The starting design is a 113-residue nanobody (VHH) set against a TNase-like domain-containing protein from Actinomycetota. All structures and binding outcomes here come from a model, and none has been measured.

Target sequence: MSRPYRRNSHKTVQRLFLLVLVVGGASFSGWWLGEQSSTSTQKWRVTAVIDGDTIEVVRRSQHDIVRLLGVDTPETHHPTKPVGCFGPEASAFSTHYLLGQSVDLEDDVEHRDIYGRRLAYVFLGGRLFNDVLLRHGLARLLVIAPNRAHGRDFLDSELLARHQKRGLWAKCGDE

Starting nanobody: EVQLVESGGGVVQPGGSLRLSCVASRIISSGNSMAWYRQTPGNQRDWLATINGFDVTAYADSVKGRFTVSRDNAKNTVYLQMNSLRPEDTALYYCRDPNLGYWGQGTLVTVSS

The predicted pose of the binder on its target:
Amino acid sequence: MSRPYRRNSHKTVQRLFLLVLVVGGASFSGWWLGEQSSTSTQKWRVTAVIDGDTIEVVRRSQHDIVRLLGVDTPETHHPTKPVGCFGPEASAFSTHYLLGQSVDLEDDVEHRDIYGRRLAYVFLGGRLFNDVLLRHGLARLLVIAPNRAHGRDFLDSELLARHQKRGLWAKCGDE
Amino acid sequence: EVQLVESGGGVVQPGGSLRLSCVASRIISSGNSMAWYRQTPGNQRDWLATINGFDVTAYADSVKGRFTVSRDNAKNTVYLQMNSLRPEDTALYYCRDPNLGYWGQGTLVTVSS
């Protein structure tokens, strides 16, 4: 019988911490501890893409399921509903660009949905991936109060994708 | 509830191959992603590979080109084919269902001369 070691408690990298530029992030204790620049420990690794707008991330030993704010990709996983048109393409796109990568997460007003998923904007190398999905016609706009921080920009991105007939706007009906 | 059971671990020489299996106790939805991880003593579990419900795959750099993940939904099974094994691949190997948050109990792979 094998006994895996219990290393769930992660070993943080030594007291690496970042002096947050103090603005809204000043209390993130995962940053610089007590002093100085710690590497930000806020980056999360994407270890699964569940569908185009839902990913699993890990930081240290902490797992979380992230639902991307502001967007709704076609369904790929419902046990009783059909796979939505362009759902597999959105899932493949998110997998290609996100899986295995380190991302930053930005919260809005409500941090979790009723299923306990973390609601966040996902940044890959400074690029807002939620917006990338809209601009490529891989998702529809879905802004739900109170989480509206990027709502206007997302609307503009969806309208551009519709006008340019990108992705689902060329291949799917009037969903 | 769903339980995940890994098998196929064992002792193999460097350069050898093993195929791991992960069987779920209930039918896995064809839409679920499944992932493989491994763990050495004193360390965190490291992600290795993921396959989604449309057979799109991704791999950690340390195993890309040597490991292949696949699935057989009729058998409720996900596989990890491990080729060109190295002593550094010695670890306890786990499968995970990220959608449901389940882990298997692990299967040991030892690569030694």

Residues are numbered sequentially along each chain, not by an antibody scheme. The nanobody meets the target with all three CDR loops and part of its framework. In CDR1, Gly31 makes a backbone hydrogen bond to target His77, and Ser33 hydrogen-bonds to the backbone of target Val49. In CDR2, Thr50 hydrogen-bonds to the backbone of target Thr47 and joins Ala58 against target Leu99, while Phe54 rests on target Pro88 and Val56 on target Thr95. In CDR3, Arg96 forms a salt bridge with target Glu56, and Pro98 sits on target Ala48. Arg96 and the framework residues Tyr37 and Trp103 gather around target His63. Also in the framework, Trp47 covers target Thr47 and Gly100, and Gln44 leans on target Arg60.

Each trial mutates the best design so far, called the template, and is compared with it. The starting design is the first template.

Trial 1 changes proline 98 to leucine in CDR3 and scores far below the template. The proline lies against target Ala48, whereas the leucine variant has no reliably predicted pose. Leucine is also nonpolar, but it reaches farther and lacks the ring that restrains the backbone, so crowding or a looser loop could be responsible. Pro98 stays.

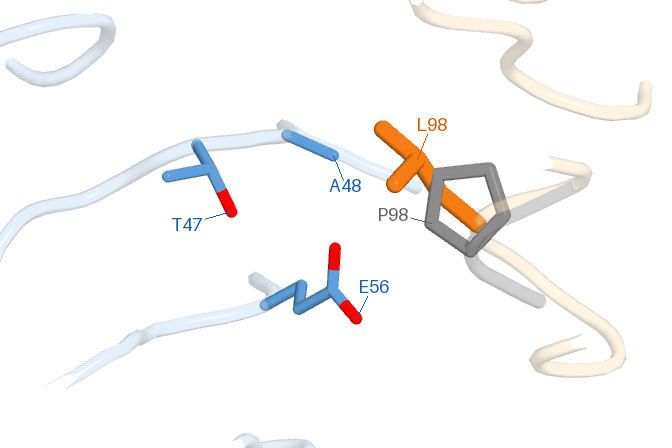
Proline 98 to leucine, overlaid on the template's pose near target Thr47, Ala48 and Glu56, with the old side chain gray, the new one orange and the target blue. In every panel, a dashed line is a polar contact in that particular model; some don't hold up in repeat predictions, and the text doesn't count them.

Trial 2 pairs threonine 50 to isoleucine in CDR2 with asparagine 99 to glycine in CDR3. The result scores far below the template, and the model cannot place it with confidence. Isoleucine has no hydroxyl to continue Thr50's hydrogen bond to the backbone of target Thr47. Glycine gives up Asn99's faint contact with target Ile50 and may make the loop more flexible. Either could matter, and neither is kept.

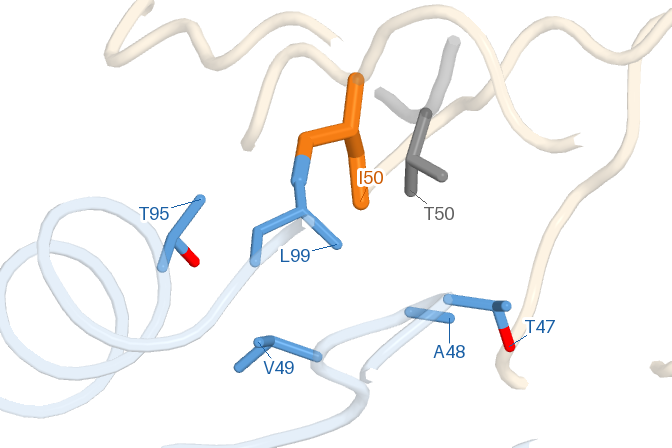
Threonine 50 to isoleucine, with target Thr47, Ala48, Val49, Thr95 and Leu99.

In trial 3, serine 29 to leucine in CDR1 scores below the template. The serine has no consistent contact with the target, yet the variant's pose becomes uncertain. The contacts do not explain this loss, and the serine remains.

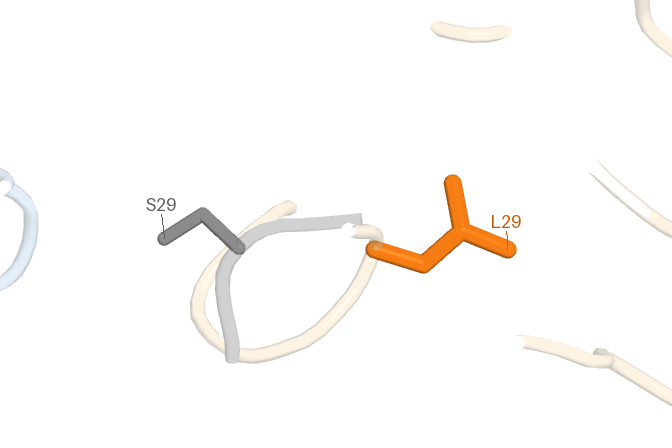
Serine 29 to leucine, overlaid on the template's pose, with no target residue near enough to draw.

Trial 4, asparagine 52 to leucine in CDR2, scores far below the template. The asparagine only grazes Thr95 on a target helix, but with leucine no dependable pose emerges. Since the two side chains are similar in shape, the polar amide may matter more than this light contact suggests.

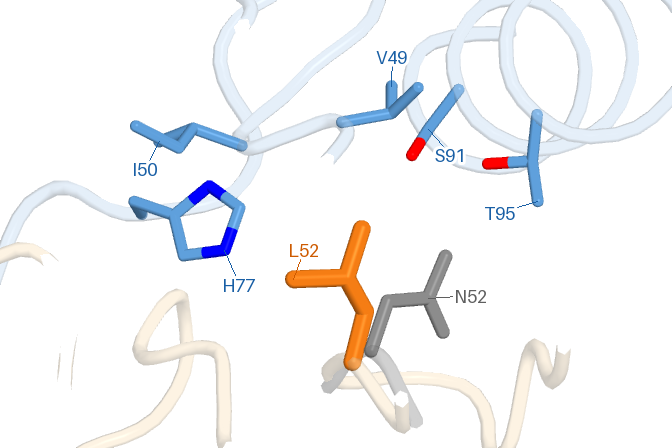
Asparagine 52 to leucine, overlaid on the template's pose near target Val49, Ile50, His77, Ser91 and Thr95.

Trial 5 takes asparagine 52 to aspartate, which also scores far below the template and leaves the pose unresolved. Aspartate keeps asparagine's size and polarity, but adds a negative charge and cannot donate a side-chain hydrogen bond. Leucine cannot donate one either, so the position may need a neutral donor. Asn52 is retained.

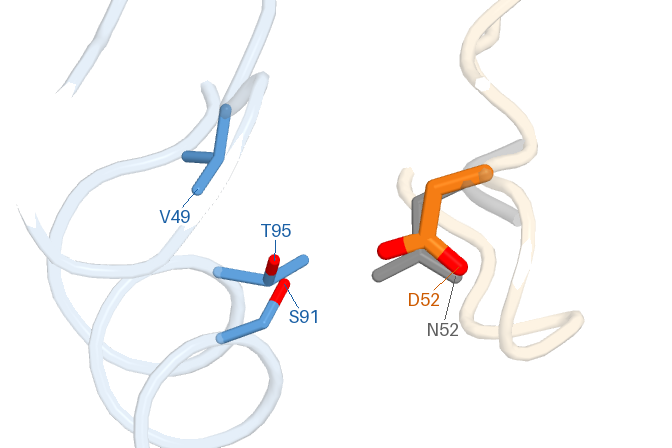
Asparagine 52 to aspartate, overlaid on the template's pose near target Val49, Ser91 and Thr95.

With alanine 58 to methionine in CDR2, trial 6 scores far below the template. Alanine's methyl group already reaches target Leu99, and the methionine variant has no trustworthy placement. Methionine would suit a leucine chemically, so the likelier problem is a lack of room. Ala58 stays.

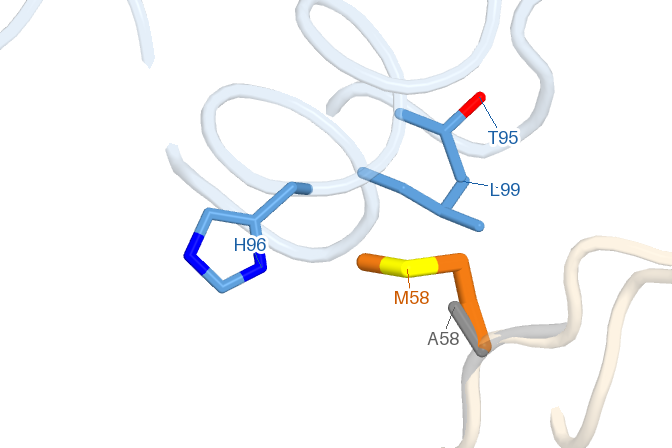
Alanine 58 to methionine, overlaid on the template's pose near target Thr95, His96 and Leu99.

Trial 7 changes arginine 96 to glutamine in CDR3 and scores about level with the template. The salt bridge to target Glu56 becomes a hydrogen bond, the packing against target His63 disappears, and the pose shifts. A neutral donor can apparently stand in for the positive charge if the nanobody adjusts its position. With nothing gained, the template keeps Arg96.

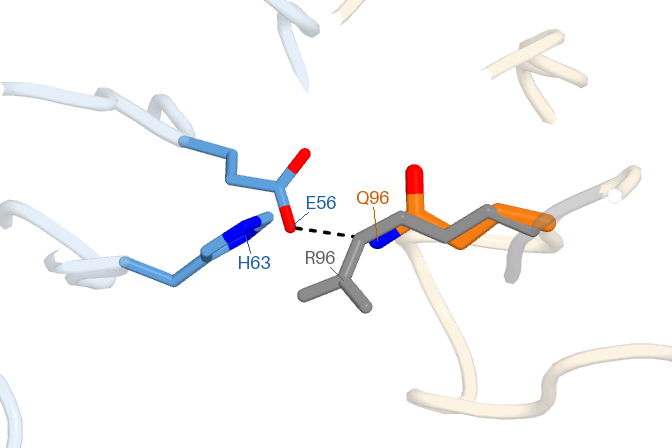
Arginine 96 to glutamine, with target Glu56 and His63.

Serine 33 to tyrosine in CDR1, trial 8, scores far below the template. The serine hydrogen-bonds to the backbone of target Val49, while the tyrosine variant finds no convincing pose. Both have a hydroxyl, but tyrosine carries it at the end of a large ring that probably cannot fit so close to the target strand. The mutation is dropped.

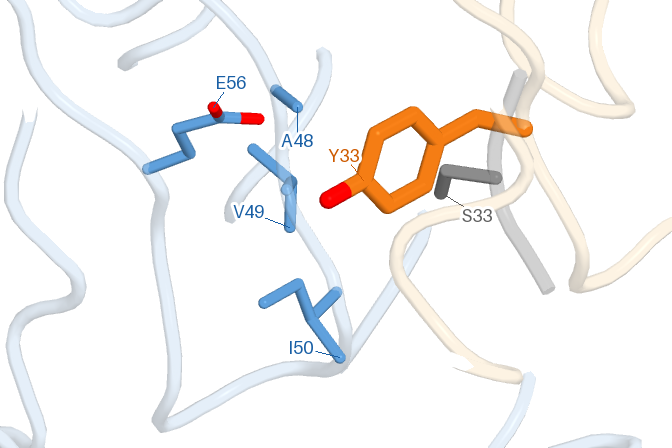
Serine 33 to tyrosine, with target Ala48, Val49, Ile50 and Glu56.

Trial 9, proline 98 to aspartate, scores far below the template. The proline's contact with target Ala48 gives way to an uncertain pose. Besides freeing the backbone, aspartate would bring a negative charge to a nonpolar contact near the acidic target Glu56, which is plausibly unfavorable.

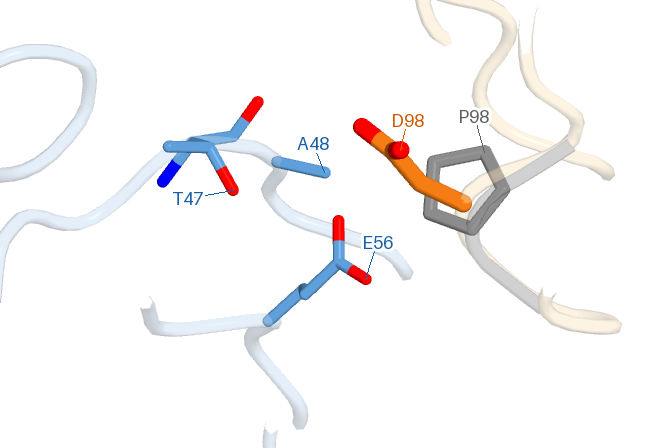
Proline 98 to aspartate, overlaid on the template's pose near target Thr47, Ala48 and Glu56.

In trial 10, proline 98 to methionine scores far below the template, again without a reliable pose. Methionine is uncharged and flexible enough to adapt to many nonpolar surfaces, yet it does not replace proline on target Ala48. This suggests that the ring's compact shape or its hold on CDR3 counts for more than hydrophobicity alone.

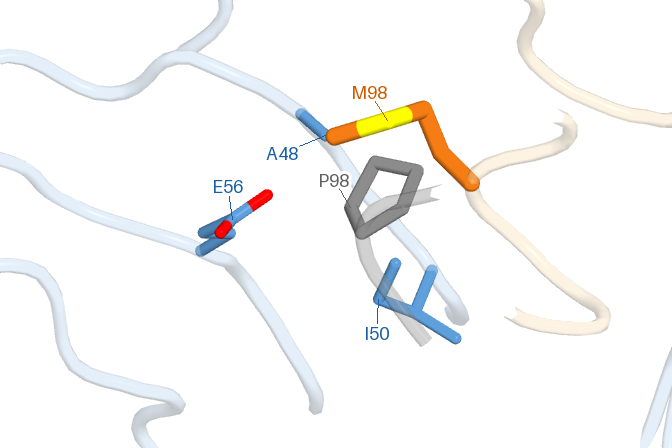
Proline 98 to methionine, with target Ala48, Ile50 and Glu56.

Trial 11 changes arginine 96 to asparagine and scores far below the template. No firm pose succeeds the one in which arginine engages target Glu56 and His63. Asparagine has the same amide as the tolerated glutamine but is one carbon shorter, so it may be unable to reach Glu56. Arg96 remains.

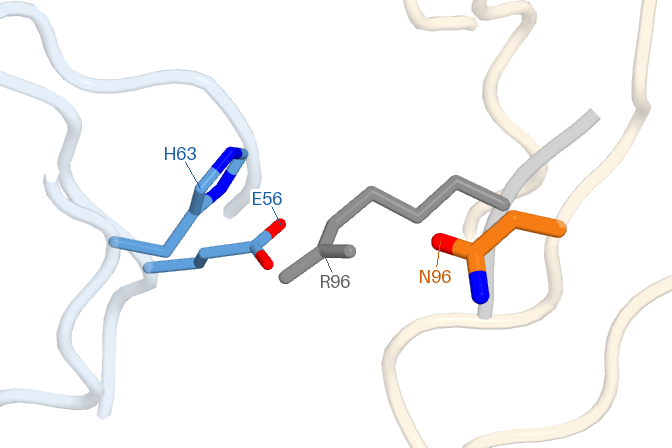
Arginine 96 to asparagine, with target Glu56 and His63.

Proline 98 to tryptophan, in trial 12, scores far below the template, and the model cannot settle on a placement. The bulky indole is probably a poor fit for the space beside target Ala48. Branched, charged, flexible and aromatic replacements have now fared alike, which points to a need for proline's own geometry. The starting design is still the template.

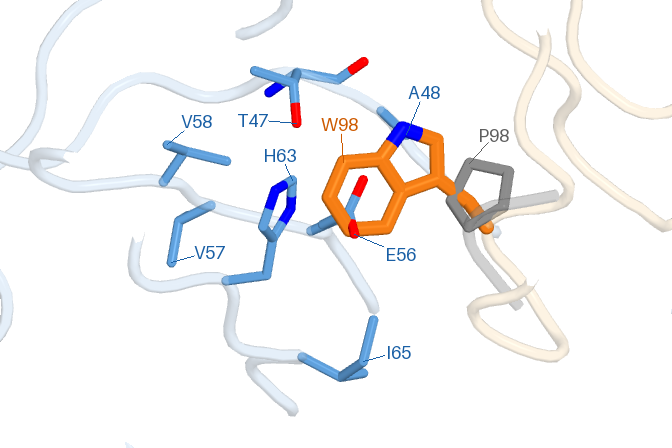
Proline 98 to tryptophan, overlaid on the template's pose near target Thr47, Ala48, Glu56, His63 and Ile65.

Trial 13 changes phenylalanine 54 to proline in CDR2 and scores far above the template. The phenylalanine's contact with target Pro88 is lost, and the proline makes no lasting contact of its own. The gains appear at the nanobody's Asn52, which now hydrogen-bonds to the backbone of target Val49 and packs against Val49 and Leu99. Removing the large ring or stiffening the turn may let CDR2 settle closer to the strand. The new hydrogen bond also fits the earlier suggestion that position 52 needs a donor. The Pro54 design becomes the template.

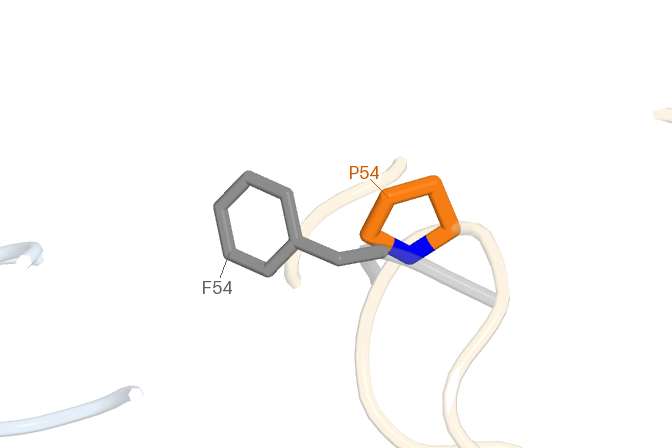
Phenylalanine 54 to proline, with the earlier nanobody overlaid on the new pose and no target residue near enough to draw.

In trial 14, valine 56 to leucine in CDR2 scores far below the template. Valine rests against target Thr95, and adding a single carbon leaves the pose in doubt. Leucine is longer and branches farther from the backbone, so it may crowd the target helix. Val56 stays.

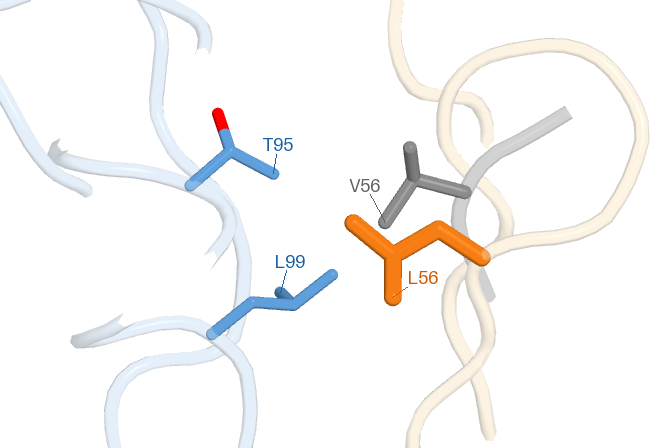
Valine 56 to leucine, with target Thr95 and Leu99.

Trial 15, serine 33 to proline, scores above the template. In the Pro54 design, the serine no longer makes its original hydrogen bond and only brushes target Ala48 and Val49. Proline packs against target Ala48 and Ile50, although framework Gln44 loses its contact with target Arg60. A compact nonpolar ring seems to suit this stretch of strand, where tyrosine was probably too large. Pro33 joins Pro54 in the template.

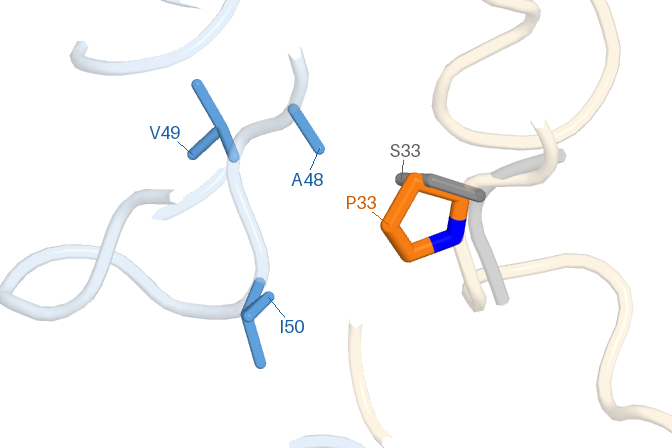
Serine 33 to proline, with target Ala48, Val49 and Ile50.

Trial 16 combines proline 33 to valine with valine 56 to asparagine, and the pair scores below the template. Val33 keeps the contact with target Ala48 but loses Ile50. Asn56 still lies against target Thr95, and framework Asp46 gains a hydrogen bond to target Ser61. Reduced packing at 33 or added polarity at 56 could explain the decline, but the trial cannot separate them. Both mutations are discarded.

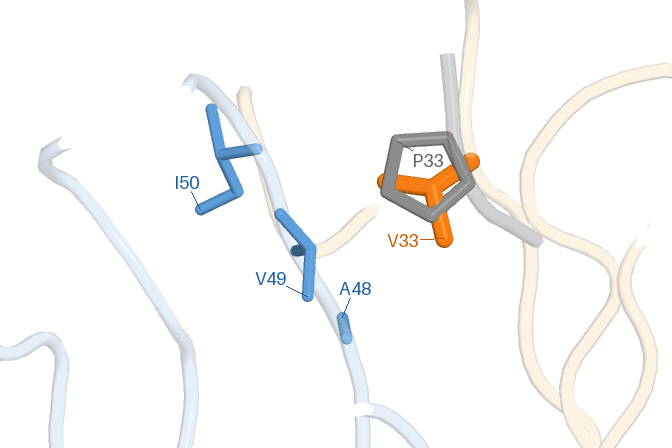
Proline 33 to valine, with target Ala48, Val49 and Ile50.

Trial 17 brings together asparagine 32 to leucine in CDR1 and glycine 101 to glutamine in CDR3, scoring above the template. Where the asparagine scarcely reaches target His77, leucine packs against it. The glycine has no regular partner, whereas glutamine extends to target Ile65, presumably using the nonpolar stem of its side chain. Pro33 also adds a contact with target Val49. The broader packing may account for the gain, though neither mutation can be credited alone. Both enter the template.

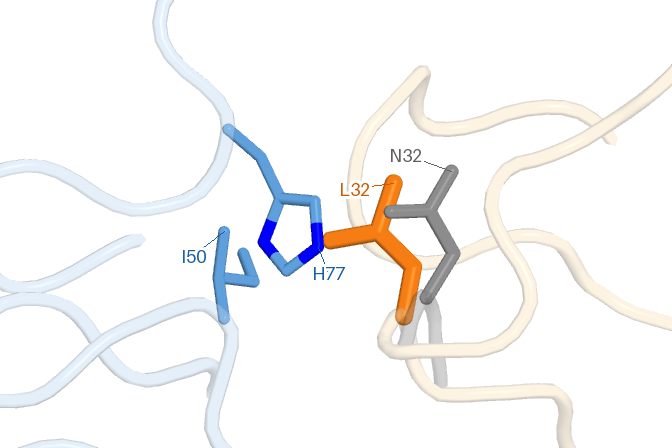
Asparagine 32 to leucine, with target Ile50 and His77.

In trial 18, glycine 31 to glutamate in CDR1 together with arginine 96 to tyrosine scores far below the template and yields no credible pose. Gly31 by now has only a glancing contact with target His77, and glutamate adds bulk and charge there. Tyrosine cannot reproduce arginine's salt bridge to target Glu56, and its rigid ring may fit poorly beside target His63. The loss could come from either mutation, and neither is kept.

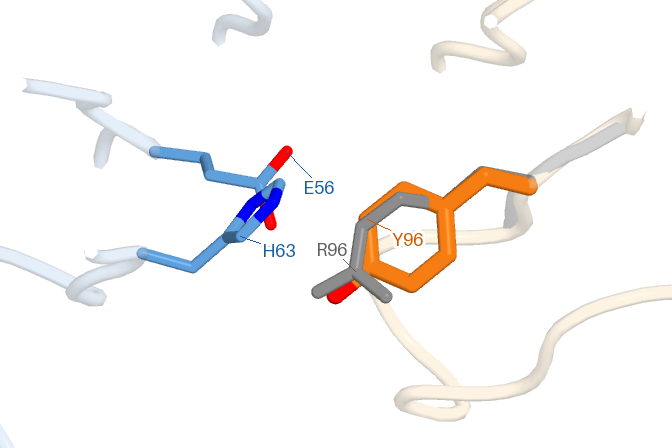
Arginine 96 to tyrosine, overlaid on the template's pose near target Glu56 and His63.

The best design overall is the one from trial 17. It carries asparagine 32 to leucine, serine 33 to proline, phenylalanine 54 to proline and glycine 101 to glutamine. It scores far above the starting design, and its interface is predicted with confidence.

Final nanobody: EVQLVESGGGVVQPGGSLRLSCVASRIISSGLPMAWYRQTPGNQRDWLATINGPDVTAYADSVKGRFTVSRDNAKNTVYLQMNSLRPEDTALYYCRDPNLQYWGQGTLVTVSS

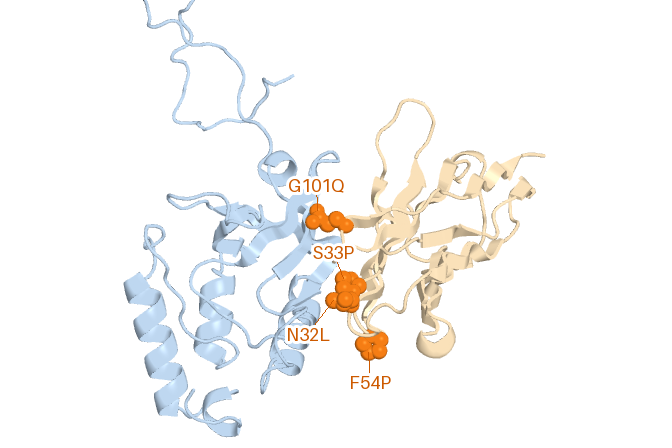
The whole final complex, with the target pale blue, the nanobody pale orange and the side chains that differ from the start shown as orange spheres.

The predictions favor a binder that fits closely along the target strand from Thr47 to Ile50. Its backbone takes hydrogen bonds from the nanobody's Thr50 and Asn52, so small neutral donors suit those positions. The strand's nonpolar side chains are covered by compact prolines at 33 and 98, helped by Trp47 and Asn99. Against target Thr95 and Leu99, the short Val56 and Ala58 are favored. Proline at 54 appears to help by shaping CDR2, without a steady contact of its own.

Target Glu56 favors a long hydrogen-bond donor at position 96, either arginine or glutamine, with arginine also joining Tyr37 and Trp103 around target His63. At the edges, the nanobody's Leu32 on target His77 and Gln101 on target Ile65 are favored as a pair, while its Ser29 and Gln44 hydrogen-bond to target His77 and Ser61, respectively. The predictions argue against a large aromatic at 33, longer nonpolar side chains at 56 and 58, leucine at 29, loss of the amide at 52, a donor as short as asparagine at 96, and replacing the proline at 98.